The target was riboflavin kinase from Desulfurococcaceae, an enzyme that phosphorylates riboflavin to give FMN; the chain used here may be one domain of it. Its sequence was: MYLVLRGEVVEGFGVGAKYVTMPSYNILLTELLDGVPYPGTLNIRINSTYEELVKNCTPSNIKSIVVGGEERGGFYYWFGEILGKENLWVLVTRPHLSKHEPDIIEVLAEENLREKLSLRNGSEITLKIYCGELTSSRK

The binder was a minibinder of 89 residues, and the starting design read: MSNEIITVMDLKEILYRLIMKARRRIEAAGSRASEKIRELFRRLFDDYMRTMRRIEDGEYKEEEQRGRAFDALGYQYMDLHREMKRELR

The predicted pose of the binder on its target:
Amino acid sequence: MYLVLRGEVVEGFGVGAKYVTMPSYNILLTELLDGVPYPGTLNIRINSTYEELVKNCTPSNIKSIVVGGEERGGFYYWFGEILGKENLWVLVTRPHLSKHEPDIIEVLAEENLREKLSLRNGSEITLKIYCGELTSSRK
Amino acid sequence: MSNEIITVMDLKEILYRLIMKARRRIEAAGSRASEKIRELFRRLFDDYMRTMRRIEDGEYKEEEQRGRAFDALGYQYMDLHREMKRELR
């Protein structure tokens, strides 16, 4: 089961880059992507909220990460694709402790998506996201 | 991943799998893998095993010390991966 949504690229490289490069997150995300993520996220404004997305398309849920007795925030994630001339496999995430507005989701990939797809703030993208818990996969 | 709470035990297993994947790539690369890559891998593997042994033996007094030790291994993996990506494309 999958959902297709459109979104607008908004200002990137904020908190996402910080979390992606933290070892505990990096190691986990590398396993999920089957590749080390580019140190940054593509922030996408959607026409709804992440809560509505969770309700309509069940994500995988990591409640928290506990390292050295310290609880670190978890995240919802979905496997997905950016649709275009060639579809690109991505990880779509929403950290539970995110400070972004509820209509923002973060997209991760092994490659620099802005460069690969010539995206700018304001660019539209189309995402196909897979609902329900899936194992990591690539085409 | 179906695990709702990720612990350091989970992360240790994941990191081990990533290290073994890197080893397989280095072995497959043969002479294309530079001495720098081989040294980075050797140090990471040795440090991983040493750190796991120290954790098992209770040598870290505080939990944050264990967390920092694990984080150091993660940075080493990230360094190794960056060099492998650059050389073994």
């Amino acid at each position: 089961m999958y959902l297709v949504l459109r979104g607008e690229v908004v200002e990137g490289f904020g908190v996402g880059a910080k979390y992606v490069t933290m070892p505990s997150y990096n190691i986990l995300l590398t396993e999920l992507l089957d590749g080390v993520p580019y140190p940054g996220t593509l922030n996408i404004r959607i026409n709804s909220t992440y809560e509505e997305l969770v309700k309509n398309c069940t994500p995988s849920n990591i409640k928290s990460i506990v390292v050295g007795g310290e609880e670190r925030g978890g995240f919802y994630y979905w496997f997905g694709e950016i649709l275009g001339k060639e579809n690109l496999w991505v990880l779509v995430t929403r950290p539970h402790l995110s400070k972004h507005e509820p209509d923002i989701i973060e997209v991760l990939a092994e490659e620099n998506l802005r460069e690969k797809l010539s995206l700018r703030n304001g660019s539209e993208i189309t995402l196909k996201i897979y609902c329900g818990e899936l194992t990591s996969s690539r085409k | 991943m179906s695990n709702e709470i990720i612990t350091v035990m989970d992360l240790k297993e994941i990191l081990y799998r990533l290290i073994m994947k890197a080893r397989r790539r280095i072995e497959a690369a043969g002479s294309r893998a530079s001495e720098k890559i081989r040294e980075l891998f050797r140090r990471l593997f040795d440090d991983y095993m040493r750190t796991m042994r120290r954790i098992e033996d209770g040598e870290y007094k505080e939990e944050e010390q264990r967390g920092r030790a694990f984080d150091a291994l993660g940075y080493q993996y990230m360094d190794l991966h960056r060099e492998m990506k650059r050389e073994l494309r």

In the modelled complex, the starting design met the target through three segments. Near its N-terminus, a short strand ran beside the target strand containing I62, S64 and V66. Binder residues E4, I6 and V8 made backbone hydrogen bonds there, while the I6 side chain rested against the target's I62 and I65. The first helix followed, placing L11, I14, L15 and L18 over the target helix that carries S24, I27 and E31, with R17 and K21 forming salt bridges to the target's E31 and D34. The third helix added F70, Y75, M78 and H81 along the same face, a salt bridge from D71 to the target's R72, and contacts from E63 and E64 to the glycine loop at G68 and G69. Structures and the direction of every change in binding alike were computed, and no measurement has confirmed them.

The first mutant carried E to Q at position 4, in the binder's N-terminal strand, and was predicted to bind about as well as the starting design, which therefore stayed the best design so far. E4 had held the target's K63 through a backbone hydrogen bond. Q4 kept that bond, added another to N61, and laid its side chain against I62. Because the main link ran through the backbone, loss of the side chain's charge probably mattered little.

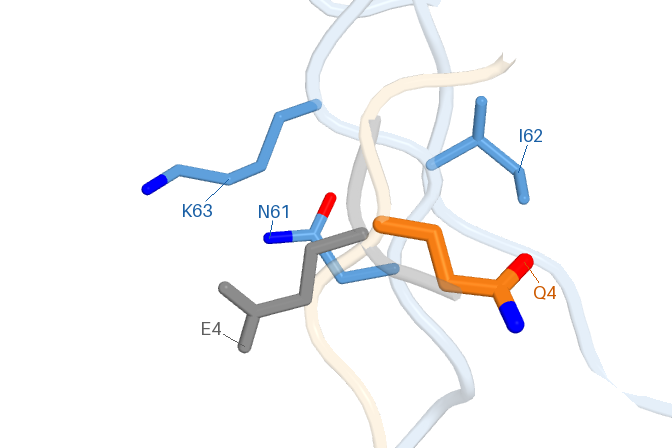
Change E to Q at binder position 4, with the old side chain in gray, the new one in orange and the target's N61, I62 and K63 in blue. Dashes in these pictures mark polar contacts in a single prediction; the text counts only contacts that most of the models share.

Y to F at position 75, in the third helix, gave no predicted change, and the starting design was again retained. Both aromatic rings rested against the target's P23. The hydroxyl group removed by the change had no recorded contact with the target, which is consistent with the even result.

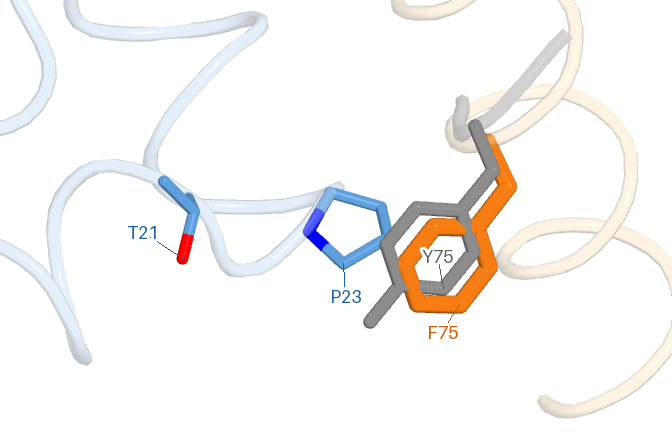
Change Y to F at binder position 75, beside the target's T21 and P23.

In the next mutant, I to L at position 14 was combined with L to A at position 15, both in the first helix; the prediction was a large loss, and the pair was discarded. I14 had touched the target's I27 and E31, whereas L14 met L28 instead. L15 had also covered I27, but A15 kept no lasting contact. The binder shifted, and I6 gave up its contact with I65 and its backbone bond to S64, both taken over by M9. Loss of nonpolar cover over I27 may have contributed, but the two changes cannot be separated.

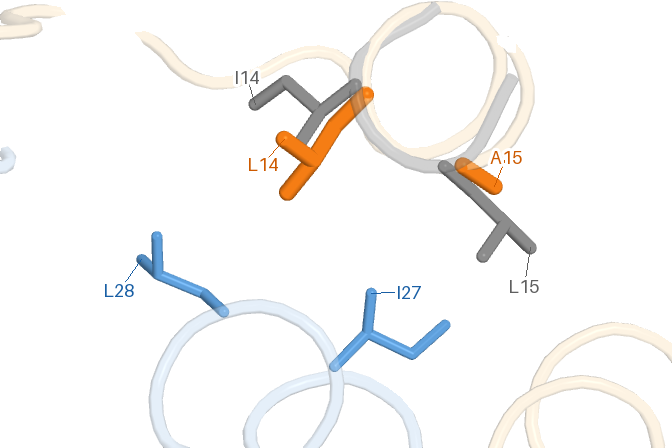
Changes I to L at binder position 14 and L to A at position 15, with the target's I27 and L28.

V to M at position 8, at the start of the first helix, was tried together with E to K at position 64 in the third, and this mutant was superior by the score. Both changes were carried forward. The recorded contacts hardly explain the gain: M8 kept the backbone bond to the target's V66, K64 kept the one to G68, and M1 newly touched P59. One possible reason is that a positive charge at position 64 suits a stretch of target that continues into the acidic E70 and E71, although no contact with either was seen.

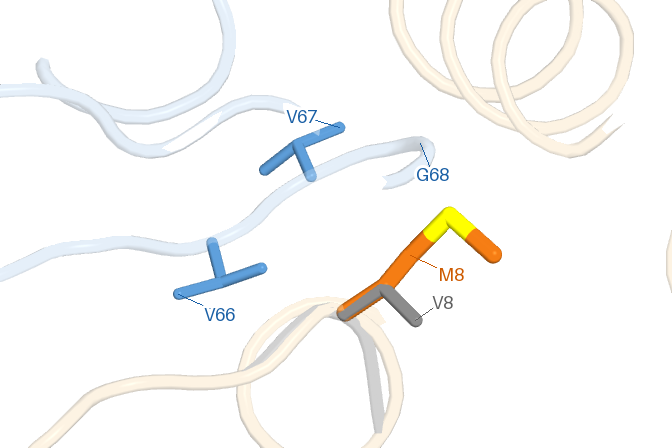
Change V to M at binder position 8, near the target's V66, V67 and G68.

Three changes came next, I to S at position 6, L to H at position 18 and H to K at position 81, and together they brought a predicted loss; the best design so far was unchanged. I6 had covered the target's I62 and I65 and bonded through its backbone to S64 and V66, but S6 only grazed K63. H18 still lay against I27 and T30 and gained a hydrogen bond to E31, while K81 bonded to N26 and T30 and stayed against V36. The pose moved, and contacts from M1 and N3 to the target's loop and strand disappeared. The new polar bonds evidently did not make up for the whole set of losses, among which the small, polar S6 is a plausible contributor.

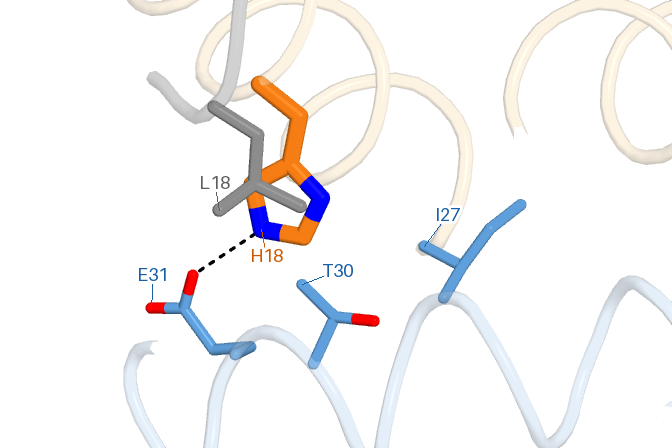
Change L to H at binder position 18, facing the target's I27, T30 and E31.

The mutant with M to I at position 1, I to N at position 5 and G to V at position 74 was inferior by the score, so none of these changes was kept. M1 had reached the target's T58, P59 and N61, but I1 held no steady contact. N5 exchanged the nonpolar contact of I5 with K63 for a hydrogen bond to S64. In the third helix, V74 pressed against P23 and I27, which G74 had only brushed, and the neighbouring salt bridge from D71 to R72 was lost. The added bulk at position 74 may have disturbed that salt bridge, but the loss in score belongs to the three changes jointly.

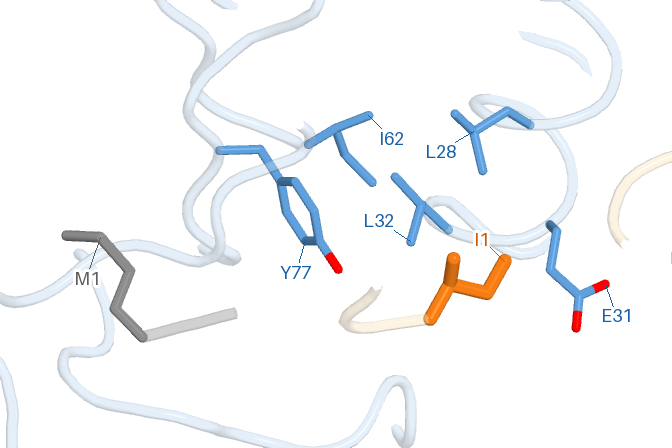
Change M to I at binder position 1, with the target's L28, E31, L32, I62 and Y77.

L to I at position 18, made alone, yielded a predicted gain and became part of the best design so far. Both side chains lay against the target's I27 and T30 from the middle of the first helix. The only recorded addition was a contact between M78 of the binder and P23. The contacts therefore do not show why moving the branch point of a side chain of the same size should help; a slightly better fit is no more than a guess.

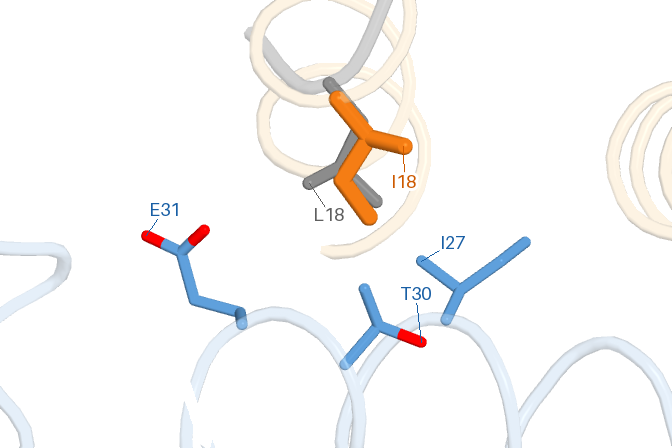
Change L to I at binder position 18, beside the target's I27, T30 and E31.

With M to L at position 1, the score stayed level, and M1 was retained. M1 had rested on the target's T58, while L1 made only glancing contact with S60 and N61. That so little followed from the weaker contact suggests that this terminal side chain contributed modestly.

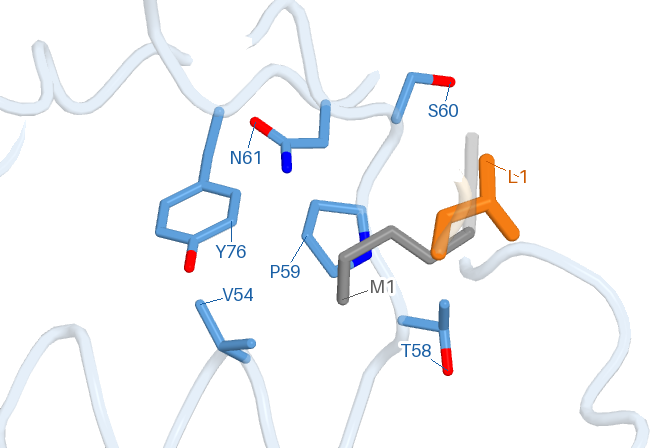
Change M to L at binder position 1, near the target's V54, T58, P59, S60, N61 and Y76.

I to T at position 5, in the N-terminal strand, left the prediction essentially where it was, and the change was not adopted. I5 had lain against the target's K63; T5 gave up that contact and formed a hydrogen bond to S64. A polar contact appears to have offset the nonpolar one, leaving no clear preference.

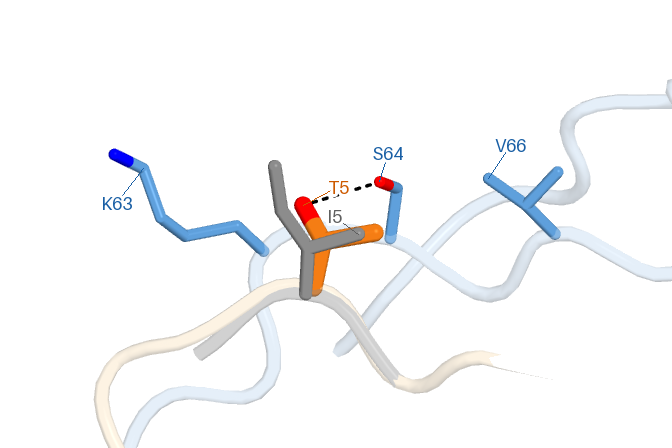
Change I to T at binder position 5, with the target's K63, S64 and V66.

S to N at position 2 and K to R at position 85 were paired in a mutant that the score could not separate from the best design so far, which remained in place. N2 brushed the target's N61 just as S2 had. R85, near the end of the third helix, made a hydrogen bond to the backbone of E110, where K85 had made only slight contact. M1 gained contacts with L28, L32 and I62, while I5 lost K63. These exchanges at the edge of the interface had no net predicted effect.

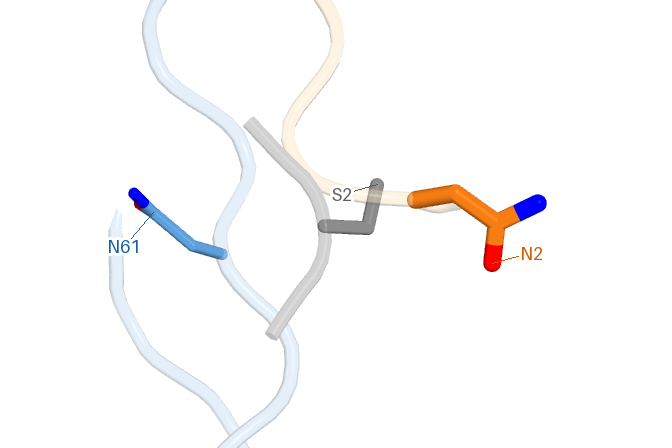
Change S to N at binder position 2, close to the target's N61.

R to Y at position 17, E to Y at position 63 and H to W at position 81 were introduced together, with a large predicted loss, and all three were dropped. R17 had formed a salt bridge with the target's E31, which Y17 barely met. E63 had touched G68 and G69 and bonded to the backbone of G69; Y63 lay against G69 and E70 without that bond. W81 widened the contact around V36 to include T30 and G35. The strand pairing also slipped, with the bonds of E4 to N61 and K63 passing to I5 and T7. Removing a charge that matched E31 is a likely part of the cost, though the large aromatic side chains arrived at the same time.

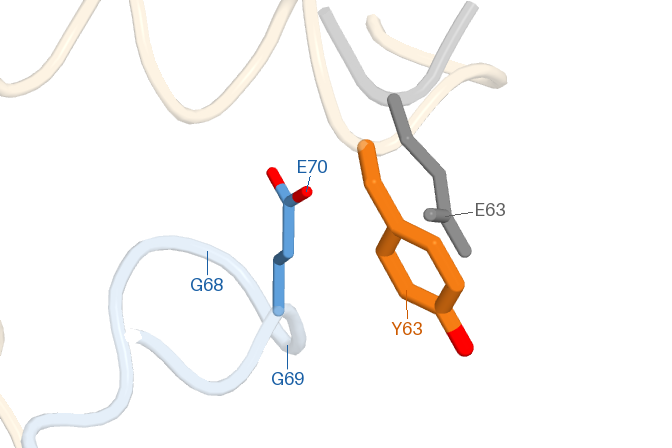
Change E to Y at binder position 63, at the target's G68, G69 and E70.

Another triple mutant, with I to M at position 14, E to D at position 63 and Y to F at position 77, achieved a predicted gain, and all three changes were carried forward. M14 reached the target's L28 and E31 where I14 had touched I27 and E31, and L11 now covered I27. D63 stayed against G68 and G69 but lost the hydrogen bond to the backbone of G69. F77 kept the contact with V36. K21 added a hydrogen bond to the backbone of D34. The longer, nonpolar M14 may have helped by reaching L28, but this mutant alone cannot assign the gain.

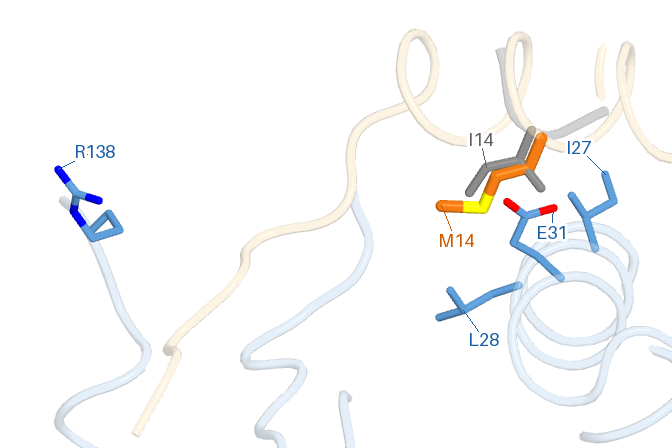
Change I to M at binder position 14, among the target's I27, L28, E31 and R138.

L to R at position 11, G to L at position 67 and D to Y at position 71 produced a large predicted loss, and the best design so far was left as it stood. L11 had sat against the target's S24 and I27, G67 had skimmed V67 and G68, and D71 had touched P23 and paired with R72. The model did not settle on a binding arrangement it could trust, so new contacts cannot be read from it. A charged side chain at the nonpolar position 11 and the loss of the acid facing R72 are both plausible causes.

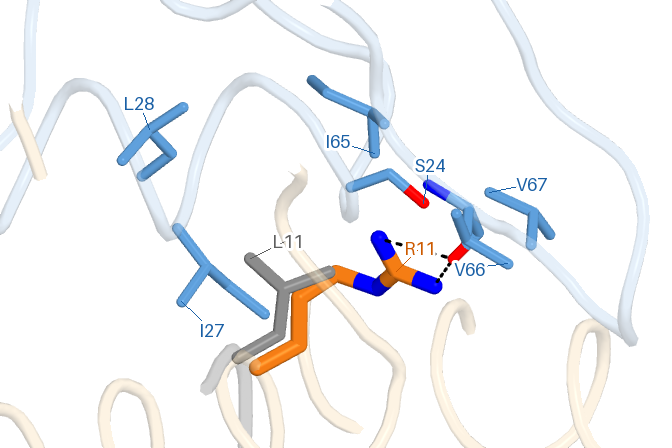
Change L to R at binder position 11, with the target's S24, I27, L28, I65, V66 and V67.

M to L at position 1 returned alongside Y to I at position 75, and the pair was predicted to be neither better nor worse, so neither change was kept. M1 had rested on the target's P59, N61 and Y76; L1 only grazed S60, N61 and Y77. I75 held the contact with P23 that Y75 had made, and N3 gained one with K63. The nonpolar surface of I75 seems to have been an adequate substitute for the aromatic ring.

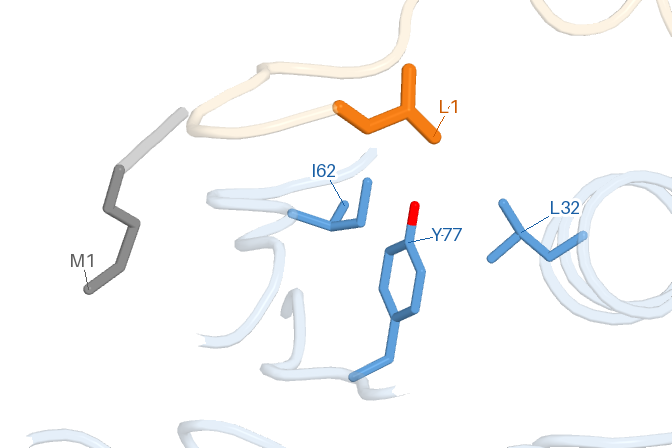
Change M to L at binder position 1, shown with the target's L32, I62 and Y77.

M to L at position 1, E to Q at position 4 and K to R at position 64 were then combined, again without a predicted change, and the best design so far was retained. L1 turned from P59, N61 and Y76 to the target's L32. Q4 preserved both backbone bonds, to N61 and K63, and R64 grazed G68 as K64 had. N3 gained a backbone bond to N61. The positive charge at position 64 was preserved, in keeping with the level result.

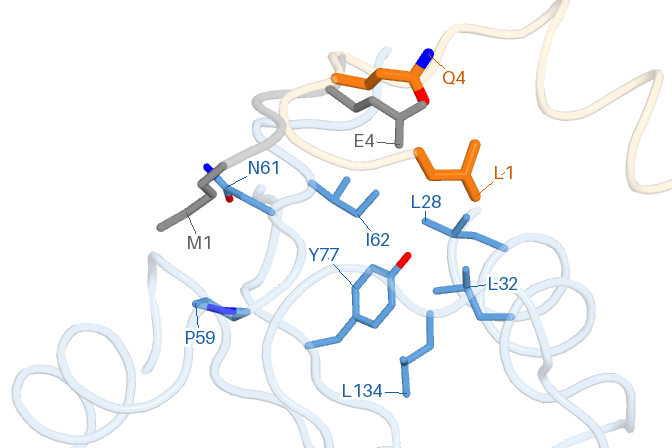
Changes M to L at binder position 1 and E to Q at position 4, with the target's L28, L32, P59, N61, I62, Y77 and L134.

E to R at position 4 reversed the side chain's charge, yet the mutant scored on a par with the best design so far and did not replace it. Both backbone bonds, to the target's N61 and K63, survived. R4 also lay against I62, and I6 gained a contact with L28. As with Q4, the backbone pairing seems to have mattered more than the side chain's charge.

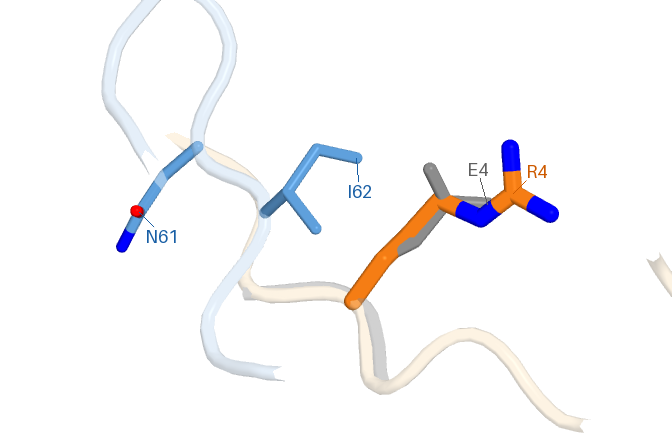
Change E to R at binder position 4, next to the target's N61 and I62.

L to F at position 11, a single change in the first helix, caused a large predicted loss and was rejected. L11 had covered the target's S24 and I27. F11 kept both, added P23 and V67, and made a backbone bond to V66, but the binder shifted. E4 lost its backbone bond to K63, and I6 lost its contact with I62. The larger aromatic ring probably needed more room than the original pose allowed, so its own extra contacts came at the expense of the strand's.

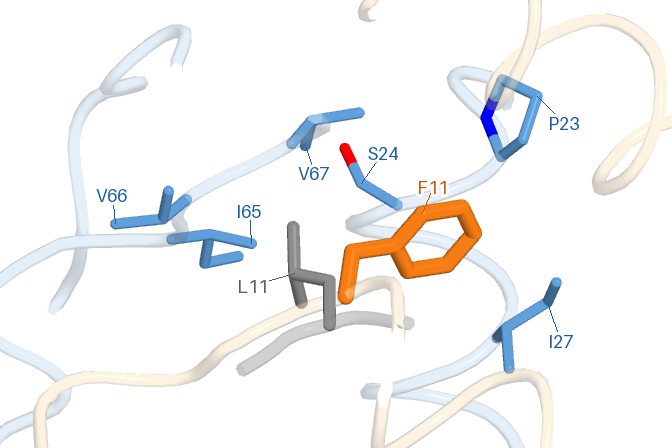
Change L to F at binder position 11, with the target's P23, S24, I27, I65, V66 and V67.

L to Y at position 15 and D to Y at position 63 together were far inferior by the score, and the best design so far stood. Y15 still touched the target's I27, and Y63 still lay against G68 and G69, so the direct contacts at the two positions looked unchanged. Around them, L11 moved from S24 and I27 to V67, and K21 lost its bond to the backbone of D34. Two bulkier aromatic side chains may have forced this rearrangement, but their shares cannot be told apart.

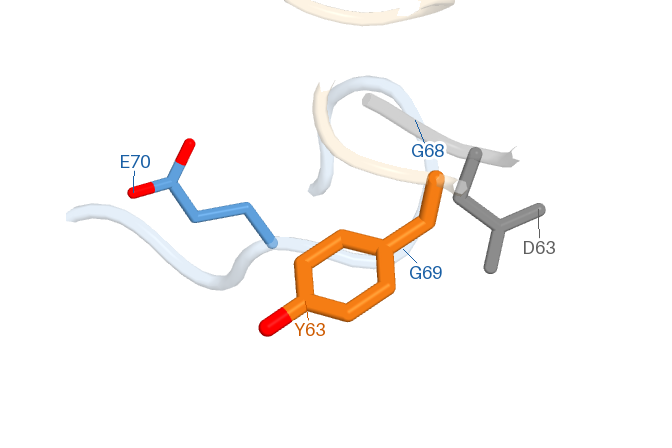
Change D to Y at binder position 63, at the target's G68, G69 and E70.

M to V at position 14, made alone, led to a predicted loss, and M14 was kept. M14 had reached the target's L28 and E31; the shorter V14 touched I27 and E31 instead. L11 lost its contact with I27, while M1 picked up L28. The loss of reach toward L28 is a reasonable explanation.

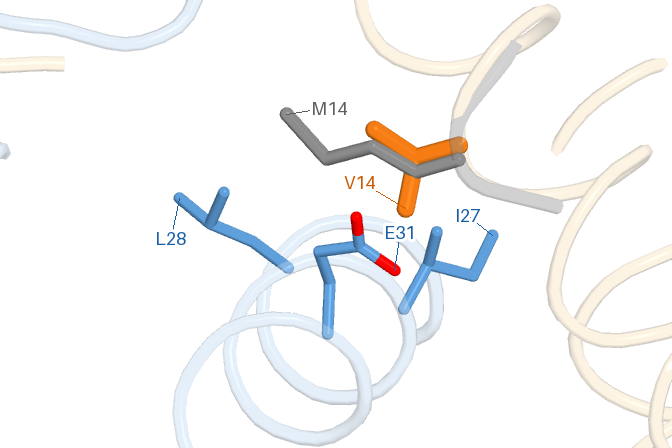
Change M to V at binder position 14, beside the target's I27, L28 and E31.

The overall best design therefore carried V to M at position 8, I to M at position 14, L to I at position 18, E to D at position 63, E to K at position 64 and Y to F at position 77. It showed a large predicted gain over the starting design, with a confidently modelled interface. Its sequence was: MSNEIITMMDLKEMLYRIIMKARRRIEAAGSRASEKIRELFRRLFDDYMRTMRRIEDGEYKEDKQRGRAFDALGYQFMDLHREMKRELR

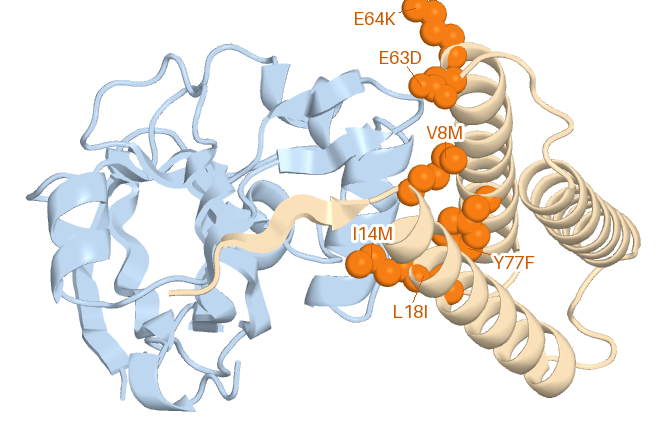
The whole final complex, with the target in pale blue, the binder in pale orange and the side chains that differ from the starting design as orange spheres.

Taken together, the predictions favored a binder whose first helix sets a close-fitting nonpolar row against the target's S24, I27, L28 and T30. Position 11 called for L: F alone was costly, and R failed in company with other changes. At position 14, M was clearly preferred to V, while its advantage over the original I rests on a combined mutant. Position 18 favored I over L. L15 is best kept, since A and Y both appeared in strongly losing mutants, though never alone. Alongside this row, R17 and K21 supplied positive charges to the target's E31 and D34; replacing R17 with Y was part of a large loss.

The N-terminal strand needed its backbone pairing with the target's N61 to V66 more than particular side chains at every position. Position 4 tolerated E, Q or R, and position 5 accepted T in place of I. I6 is the safer choice at the nonpolar contact with I62 and I65, although S was tested there only with other changes. Position 1 accepted L repeatedly without a predicted benefit.

On the third helix, position 75 needed only a nonpolar surface against P23, which Y, F and I all provided. D71 suited the target's R72, and its replacement by Y featured in a failed combination. Near the glycine loop, a small acidic D at position 63 and a positive charge at position 64 belonged to favored designs, whereas Y at position 63 occurred in two strongly losing ones. The predictions thus advise against bulky aromatic side chains where the helices fit tightly, and against giving up nonpolar cover or matched charges for a few new contacts elsewhere.